The target is integration host factor subunit beta from Rhodopseudomonas palustris: MIKSELVQRIAEHNPHLYQRDVENIVNAILDEIVDALARGDRVELRGFGAFSVKHRPARAGRNPRTGAHVPVDQKSVPFFKTGKEMRERLNREPGNTDTGA

The starting binder is an antibody Fv: VH: QVQLQQSGPRLVRPSQTLSLTCAISGDSVNRKTVLWSWIRQSPSRGLEWLGRTILAGKVYNDYAVSVKSRITVNPDTSRNQFTLQLNSVTPEDTALYYCARDSKDDEDPLQGAFDYWGQGTLVTVSS VL: QSALTQPASVSGSPGQSITISCTGTSSDVRLMEYVNWYQQHPDKAPKVLLYENSKRASGVSSRFSGSKSGNTASLTISGLQAEDQADYHCSSRANLVELVFGGGTKLTVL

Predicted starting complex, target first:
Amino acid sequence: MIKSELVQRIAEHNPHLYQRDVENIVNAILDEIVDALARGDRVELRGFGAFSVKHRPARAGRNPRTGAHVPVDQKSVPFFKTGKEMRERLNREPGNTDTGA
Amino acid sequence: QVQLQQSGPRLVRPSQTLSLTCAISGDSVNRKTVLWSWIRQSPSRGLEWLGRTILAGKVYNDYAVSVKSRITVNPDTSRNQFTLQLNSVTPEDTALYYCARDSKDDEDPLQGAFDYWGQGTLVTVSS
Amino acid sequence: QSALTQPASVSGSPGQSITISCTGTSSDVRLMEYVNWYQQHPDKAPKVLLYENSKRASGVSSRFSGSKSGNTASLTISGLQAEDQADYHCSSRANLVELVFGGGTKLTVL
Repeated sequence: MIKSELVQRIAEHNPHLYQRDVENIVNAILDEIVDALARGDRVELRGFGAFSVKHRPARAGRNPRTGAHVPVDQKSVPFFKTGKEMRERLNREPGNTDTGA
Repeated sequence: QVQLQQSGPRLVRPSQTLSLTCAISGDSVNRKTVLWSWIRQSPSRGLEWLGRTILAGKVYNDYAVSVKSRITVNPDTSRNQFTLQLNSVTPEDTALYYCARDSKDDEDPLQGAFDYWGQGTLVTVSS
Repeated sequence: QSALTQPASVSGSPGQSITISCTGTSSDVRLMEYVNWYQQHPDKAPKVLLYENSKRASGVSSRFSGSKSGNTASLTISGLQAEDQADYHCSSRANLVELVFGGGTKLTVL
């Protein structure tokens, strides 16, 4: 499911809202999460999960073609950890659709 | 051609309920992409949006904060109309009342603008 | 008090261009994101002229144009005609659902 499909589904469930407003809200939520993570802040969403930043230290790596040593710079990556309610929904009894990614 | 025809009493006593009807021709009150609004106009306050309804599987309503405790807007599919009820009126509710259409159809570029209006009903709230 | 401020009146002579302003009374630029314009002749309902700041409604003359800069929207009427004498209202959204109108501008054609 891509963002435009998410926006359309939300708008269909909220017919009193304009699709442009739904799109603006979705974008605002995503932008706020990105901005917070860029500041090194954590985003905690009760009943859903938490976004945080993981830092990988600078290290030496190897060129996979030549075997030569190359530096690998420090890297910040986003990380999401599910909350209890989401984990329970994902692991319900048979009869639920569970994608097992 | 869409037409909106209003009806209802022109005089209402204080503390009573103001009730107006907007009959629709050339469109349907139950069209899932159309919001139906009530707007009023007075010399002191100008144009004021009061509320709206949309019928899309079920009824959804939005109301202006200033009247939210007193207003109800209802669609009626059998008569192809929608109504305004404003409870506990005072002389400050004296105004020219309009119904209006706001279409969110994909081919409708007017998102949040009112392309068809009723003829207006002047309602006086007085003893 | 409206959150949108318009001049109470403007005037112009036939053939001239005139501009009517609509300014948000707050610094919230989202109040001014989708400004609409209506024309209202005496004893008539308003008629939409422009939506989304500058898009003309069906059947509206190209003499009517709109623009927005920051917290101020503008309606410009070029080639002013006697029939343009009317009240003009701007509107925008106060939030996701509520709409607000400006106080209106009376245009007199001299």

Binder residues carry H: or L: for the heavy or light chain and are numbered sequentially along each chain; target residues have no prefix. Every structure and binding outcome described here is computed, not measured.

The site is the target loop from Asn14 to Tyr18, with the helical residues on either side. At the start, CDR-H2 covers Pro15 and His16, CDR-H3 hydrogen-bonds to Tyr18 and the loop backbone, and the light chain meets Arg20, Asp21 and Asn24.

## Mutant 1

Changing H:aspartate 105 to tyrosine and L:alanine 57 to proline leaves predicted affinity about the same. The new CDR-H3 ring rests against Gln19, where aspartate has no lasting contact, while L:57 in CDR-L2 engages the target in neither form. The added packing brings no evident net benefit, and the starting design remains the running best.

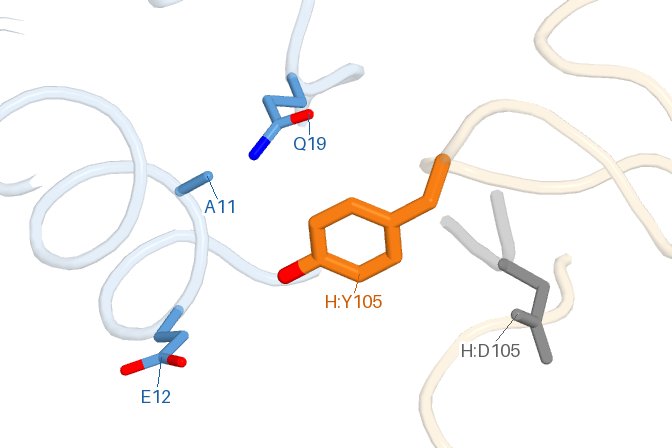
H:aspartate 105 to tyrosine near Ala11, Glu12 and Gln19, with the old binder overlaid on the new pose (old side chain gray, new orange, target residues blue). Only one of the repeated predictions is pictured each time, with dashes for its possible hydrogen bonds; the text follows the consensus of the predictions, so the two can differ.

## Mutant 2

With H:aspartate 102 to leucine, predicted affinity falls. This CDR-H3 aspartate both touches and hydrogen-bonds to Tyr18. Leucine is similar in size but cannot accept that bond, a plausible cause, although the mutant has no reliable pose to inspect.

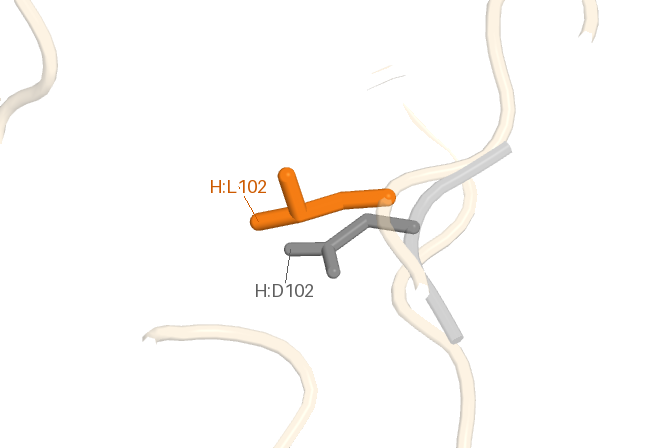
H:aspartate 102 to leucine, with the old binder overlaid on the new pose.

## Mutant 3

Pairing L:arginine 93 to tyrosine with L:leucine 96 to lysine gives a poorer predicted binder. In CDR-L3, the arginine lies against Tyr18 and forms a salt bridge with Asp21, while the leucine touches Asp21 and Ile25. The mutant's placement is uncertain, and either substitution could be responsible.

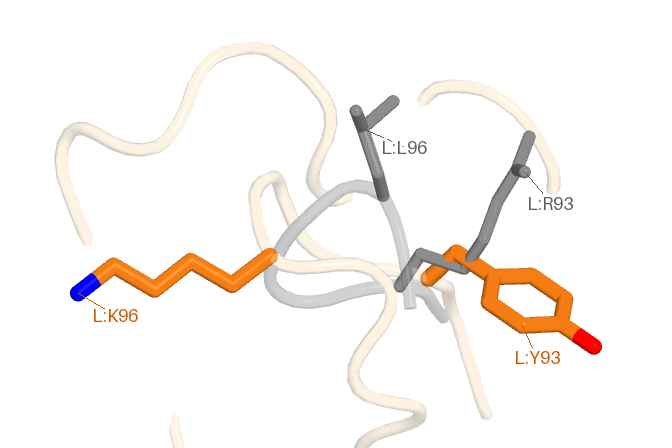
L:arginine 93 to tyrosine and L:leucine 96 to lysine, with the old binder overlaid on the new pose.

## Mutant 4

On its own, L:arginine 93 to glutamine is expected to enhance affinity. Glutamine keeps the Tyr18 packing and trades the Asp21 salt bridge for hydrogen bonds to both Arg20 and Asp21. An amide can donate and accept, which probably suits these adjacent, opposite charges. This becomes the running best.

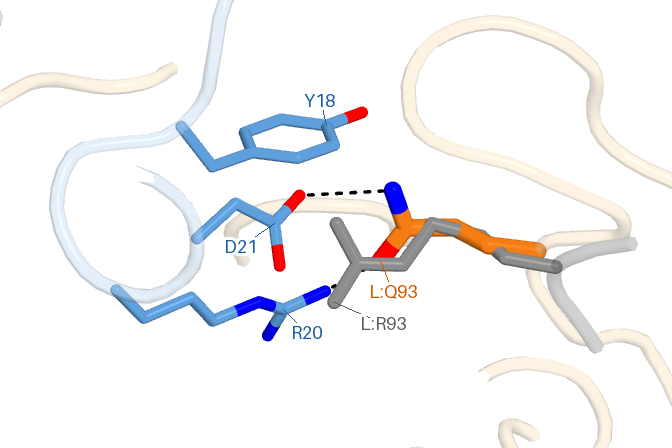
L:arginine 93 to glutamine beside Tyr18, Arg20 and Asp21.

## Mutant 5

For H:arginine 52 to methionine, the predicted effect is strongly negative. The CDR-H2 arginine hydrogen-bonds to the His16 backbone. Methionine offers length without a donor group, which may explain why no dependable pose emerges.

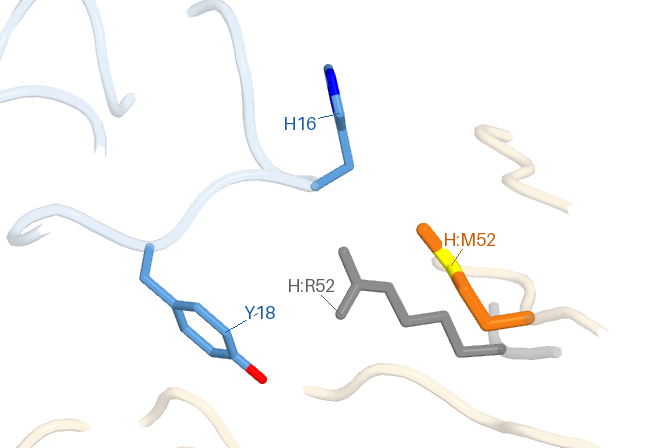
H:arginine 52 to methionine with His16 and Tyr18.

## Mutant 6

Combining H:glutamine 111 to isoleucine with L:glutamine 93 to arginine has a roughly neutral predicted effect. In CDR-H3, isoleucine touches Tyr18 and Arg20, but this position's backbone bond to Arg20 disappears. L:Arg93 recovers its Asp21 salt bridge at the expense of glutamine's contacts. New backbone bonds from H:Leu110 and H:Gly112 to Tyr18 may compensate. Neither substitution is kept.

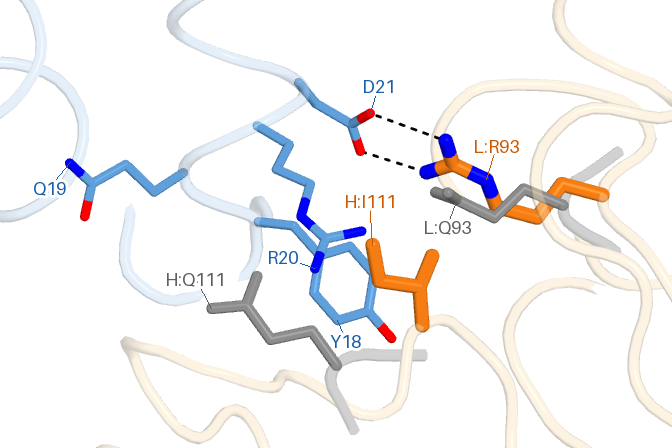
H:glutamine 111 to isoleucine and L:glutamine 93 to arginine around Tyr18, Gln19, Arg20 and Asp21.

## Mutant 7

Changing H:tyrosine 60 to leucine makes a far poorer predicted binder. The CDR-H2 tyrosine lies against Pro15 and His16, whose rings probably favor a broad aromatic face over a branched chain. The mutant cannot be placed with confidence.

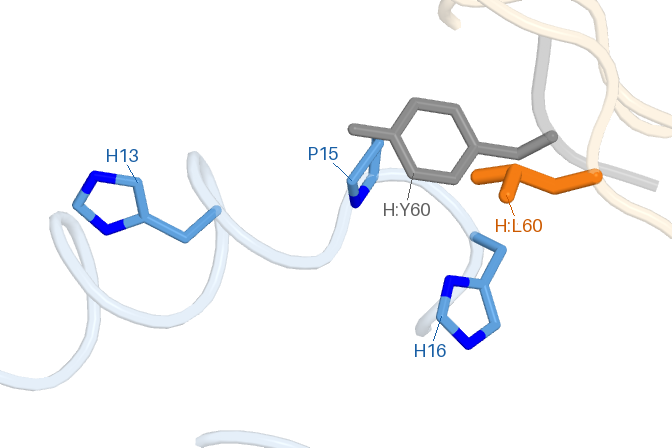
H:tyrosine 60 to leucine near His13, Pro15 and His16.

## Mutant 8

With H:tyrosine 60 to isoleucine and L:tyrosine 34 to aspartate, predicted affinity falls sharply. This removes both the ring covering Pro15 and His16 and the CDR-L1 ring against Arg20, leaving no trustworthy pose. Mutant 7 suggests the first loss could suffice, so little follows about L:34.

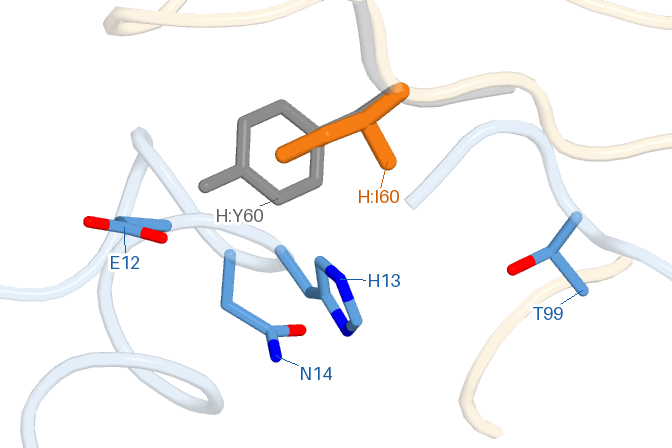
H:tyrosine 60 to isoleucine with Glu12, His13, Asn14 and Thr99, the old binder overlaid on the new pose.

## Mutant 9

Together, H:arginine 52 to serine and L:arginine 30 to asparagine are expected to reduce affinity greatly. In the running best, the former arginine bonds to the His16 backbone and the latter, in CDR-L1, pairs with Asp21. Serine is probably too short to reach, but the new contacts are uncertain and the effects cannot be separated.

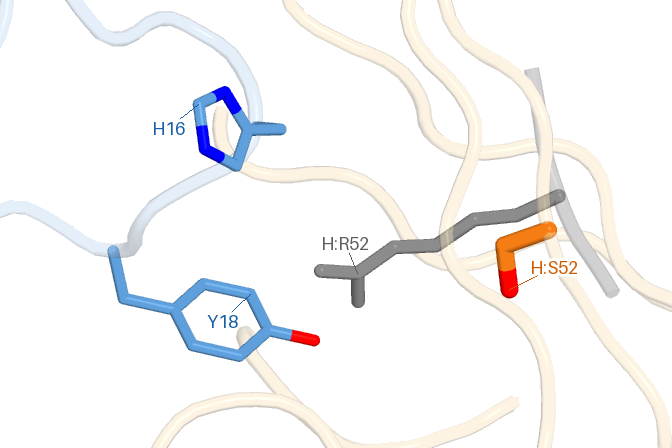
H:arginine 52 to serine with His16 and Tyr18.

## Mutant 10

With H:leucine 35 to phenylalanine and H:proline 109 to glycine, predicted affinity rises. In CDR-H1, phenylalanine touches His16 and Tyr18 as leucine does, perhaps filling the space better. H:109 has no stable contact either way, but glycine may let CDR-H3 resettle: H:Lys104 gains bonds to the backbone of Ala11, Asn14 and Gln19, while leaving Tyr18. Neither substitution earns sole credit, and both enter the running best.

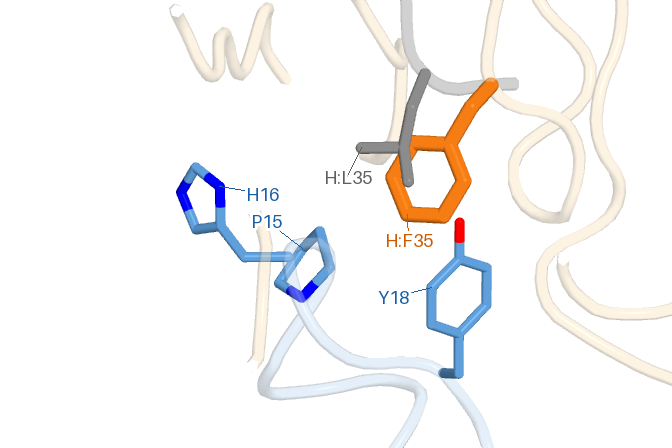
H:leucine 35 to phenylalanine beside Pro15, His16 and Tyr18.

## Mutant 11

The predicted effect of H:isoleucine 54 to methionine is negative. This CDR-H2 isoleucine only grazes Pro15, whereas methionine settles against it; elsewhere, L:Val97 loses touch with His16. These contacts do not clearly explain the decline.

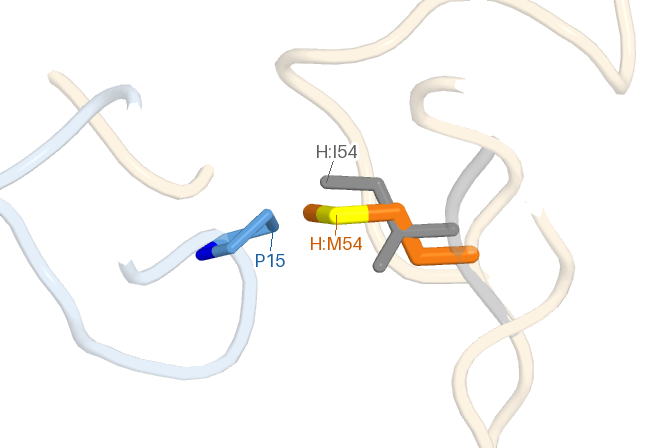
H:isoleucine 54 to methionine next to Pro15.

## Mutant 12

Changing H:phenylalanine 35 to tyrosine and L:glutamine 93 to tryptophan yields a much poorer predicted binder. Both new rings touch Tyr18. H:Tyr35 gains a bond to the Pro15 backbone but gives up His16, and L:Trp93 lacks the bonds to Arg20 and Asp21. H:Lys104 also loses its Pro15 bond, so the bulkier pair may disturb the surrounding polar network.

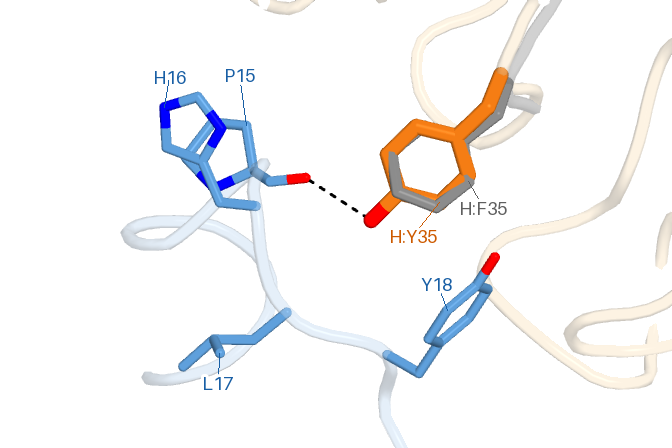
H:phenylalanine 35 to tyrosine among Pro15, His16, Leu17 and Tyr18.

## Mutant 13

With H:isoleucine 54 to valine and H:lysine 104 to aspartate, predicted affinity falls steeply. The isoleucine merely brushes Pro15, but the lysine bonds to the backbone of Ala11, Asn14, Pro15 and Leu17. A negative charge should suit those carbonyl oxygens badly, making aspartate the likelier cause, though it is not tested alone and the pose is unreliable.

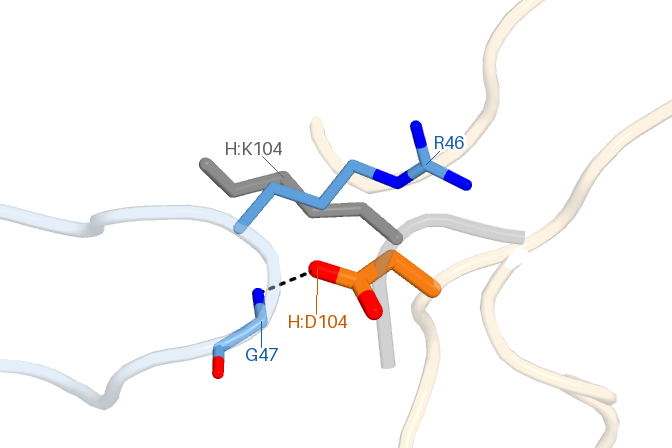
H:lysine 104 to aspartate with Arg46 and Gly47, the old binder overlaid on the new pose.

## Mutant 14

The pair H:lysine 104 to arginine and H:glutamine 111 to glutamate is expected to reduce affinity. Arginine keeps most backbone bonds but misses Asn14, and its packing shifts from Ala11 to Pro15 and Leu17. Glutamate preserves glutamine's contacts with Tyr18, Gln19 and Arg20. Arginine's wider tip or the added negative charge could be the cost.

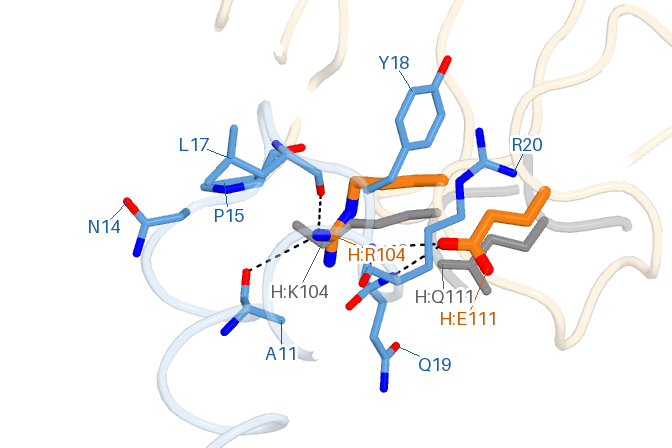
H:lysine 104 to arginine and H:glutamine 111 to glutamate with Ala11, Asn14, Pro15 and Leu17 through Arg20.

## Mutant 15

For H:lysine 104 to valine with L:glutamate 52 to valine, the predicted effect is large and negative. H:Val104 retains only the main-chain bond to Gln19, and CDR-L2 loses its salt bridge and packing with Arg20. Removing polar anchors from both chains probably accounts for the drop, in unknown proportions.

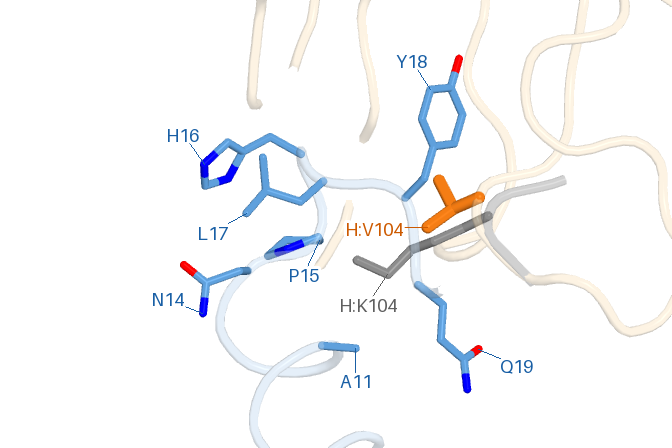
H:lysine 104 to valine with Ala11 and Asn14 through Gln19.

## Mutant 16

Changing H:aspartate 105 to tyrosine and H:glutamate 107 to serine gives a better predicted binder. Aspartate touches only Gln19 here, while tyrosine spans Ala11 and Gln19; H:107 has no lasting contact in either form. Wider packing or a less acidic CDR-H3 may help. Mutant 1 carries the same tyrosine without a gain, so the partner substitution or the background probably matters. Both substitutions join the running best.

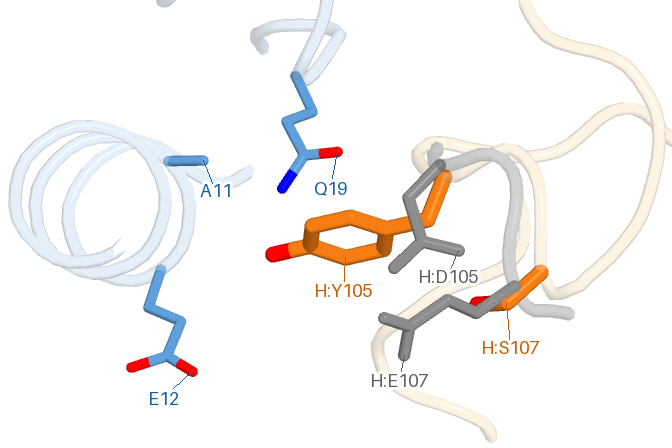
H:aspartate 105 to tyrosine and H:glutamate 107 to serine near Ala11, Glu12 and Gln19.

## Mutant 17

With H:aspartate 102 to threonine and H:lysine 104 to arginine, predicted affinity falls. Arginine keeps the backbone bonds and adds one to Pro15, but threonine touches Tyr18 without bonding to it. H:Arg52 also loses its Tyr18 bond, and His16 loses contacts with H:Tyr60 and H:Asp62. A looser hold on Tyr18 would fit mutant 2, though neither substitution is isolated.

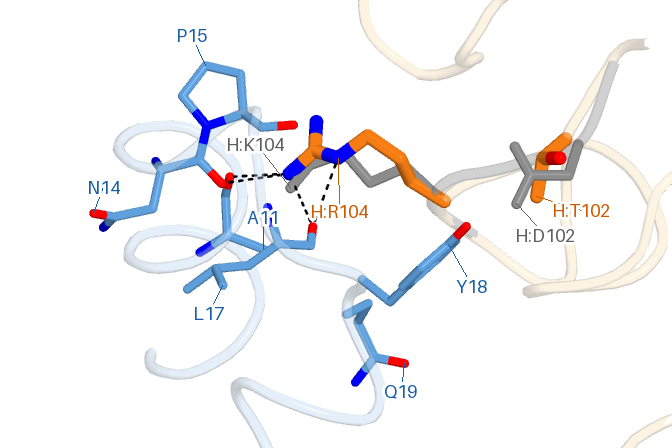
H:aspartate 102 to threonine and H:lysine 104 to arginine with Ala11, Asn14, Pro15 and Leu17 through Gln19.

## Mutant 18

Combining H:tyrosine 60 to lysine with L:leucine 96 to tryptophan is expected to reduce affinity. Lysine touches His16 but not Pro15, and tryptophan stays on Asp21 while exchanging Leu17 for Ile25. Framework residue H:Asp62 releases His16, and L:Glu33 approaches the like-charged Asp21. Lost contacts and repulsion may both contribute.

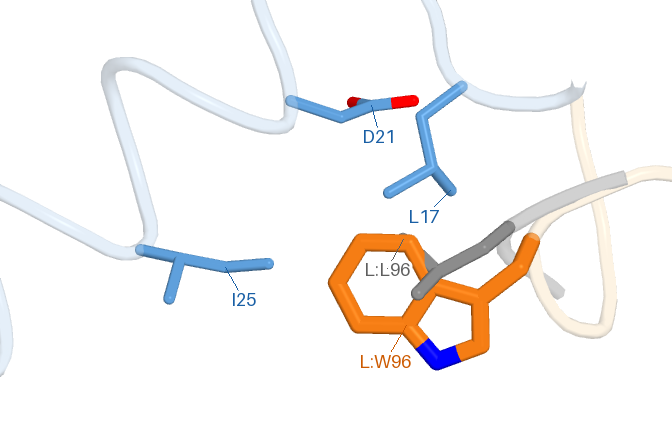
L:leucine 96 to tryptophan beside Leu17, Asp21 and Ile25.

## The final design and the site's preferences

The overall best is mutant 16: VH: QVQLQQSGPRLVRPSQTLSLTCAISGDSVNRKTVFWSWIRQSPSRGLEWLGRTILAGKVYNDYAVSVKSRITVNPDTSRNQFTLQLNSVTPEDTALYYCARDSKYDSDGLQGAFDYWGQGTLVTVSS VL: QSALTQPASVSGSPGQSITISCTGTSSDVRLMEYVNWYQQHPDKAPKVLLYENSKRASGVSSRFSGSKSGNTASLTISGLQAEDQADYHCSSQANLVELVFGGGTKLTVL

It carries L:Gln93, H:Phe35, H:Gly109, H:Tyr105 and H:Ser107. It is a far better predicted binder than the start, with an interface modelled at moderate confidence.

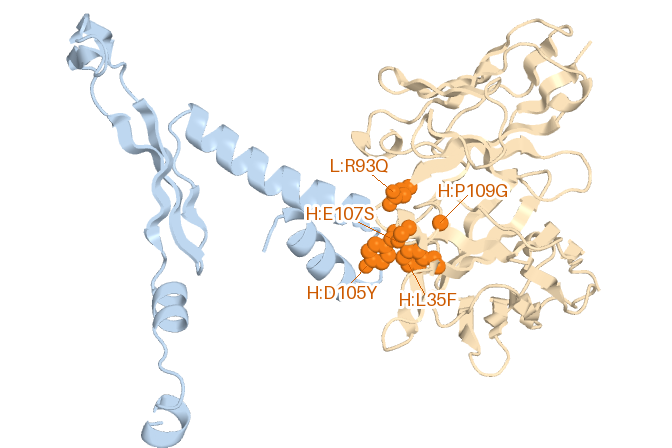
The final complex, with the target pale blue, the binder pale orange and side chains that differ from the start as orange spheres.

The predictions favor a binder that satisfies the target loop's backbone and surrounds its rings. Single substitutions support arginine at H:52 for the His16 backbone, tyrosine at H:60 over Pro15 and His16, aspartate at H:102 for Tyr18, and glutamine at L:93 for Arg20 and Asp21. Paired substitutions point, less directly, to lysine at H:104 among the backbone carbonyls, phenylalanine at H:35 against His16 and Tyr18, tyrosine at H:105 across Ala11 and Gln19, and glutamate at L:52 opposite Arg20. Small residues at H:107 and H:109 accompany the gains without steady contacts of their own.

The predictions disfavor replacing the polar anchors with hydrophobic side chains, removing the ring at H:60, and placing methionine at H:54. Every pair that puts an aromatic residue at L:93 or replaces H:Lys104, even with arginine, also lowers predicted affinity.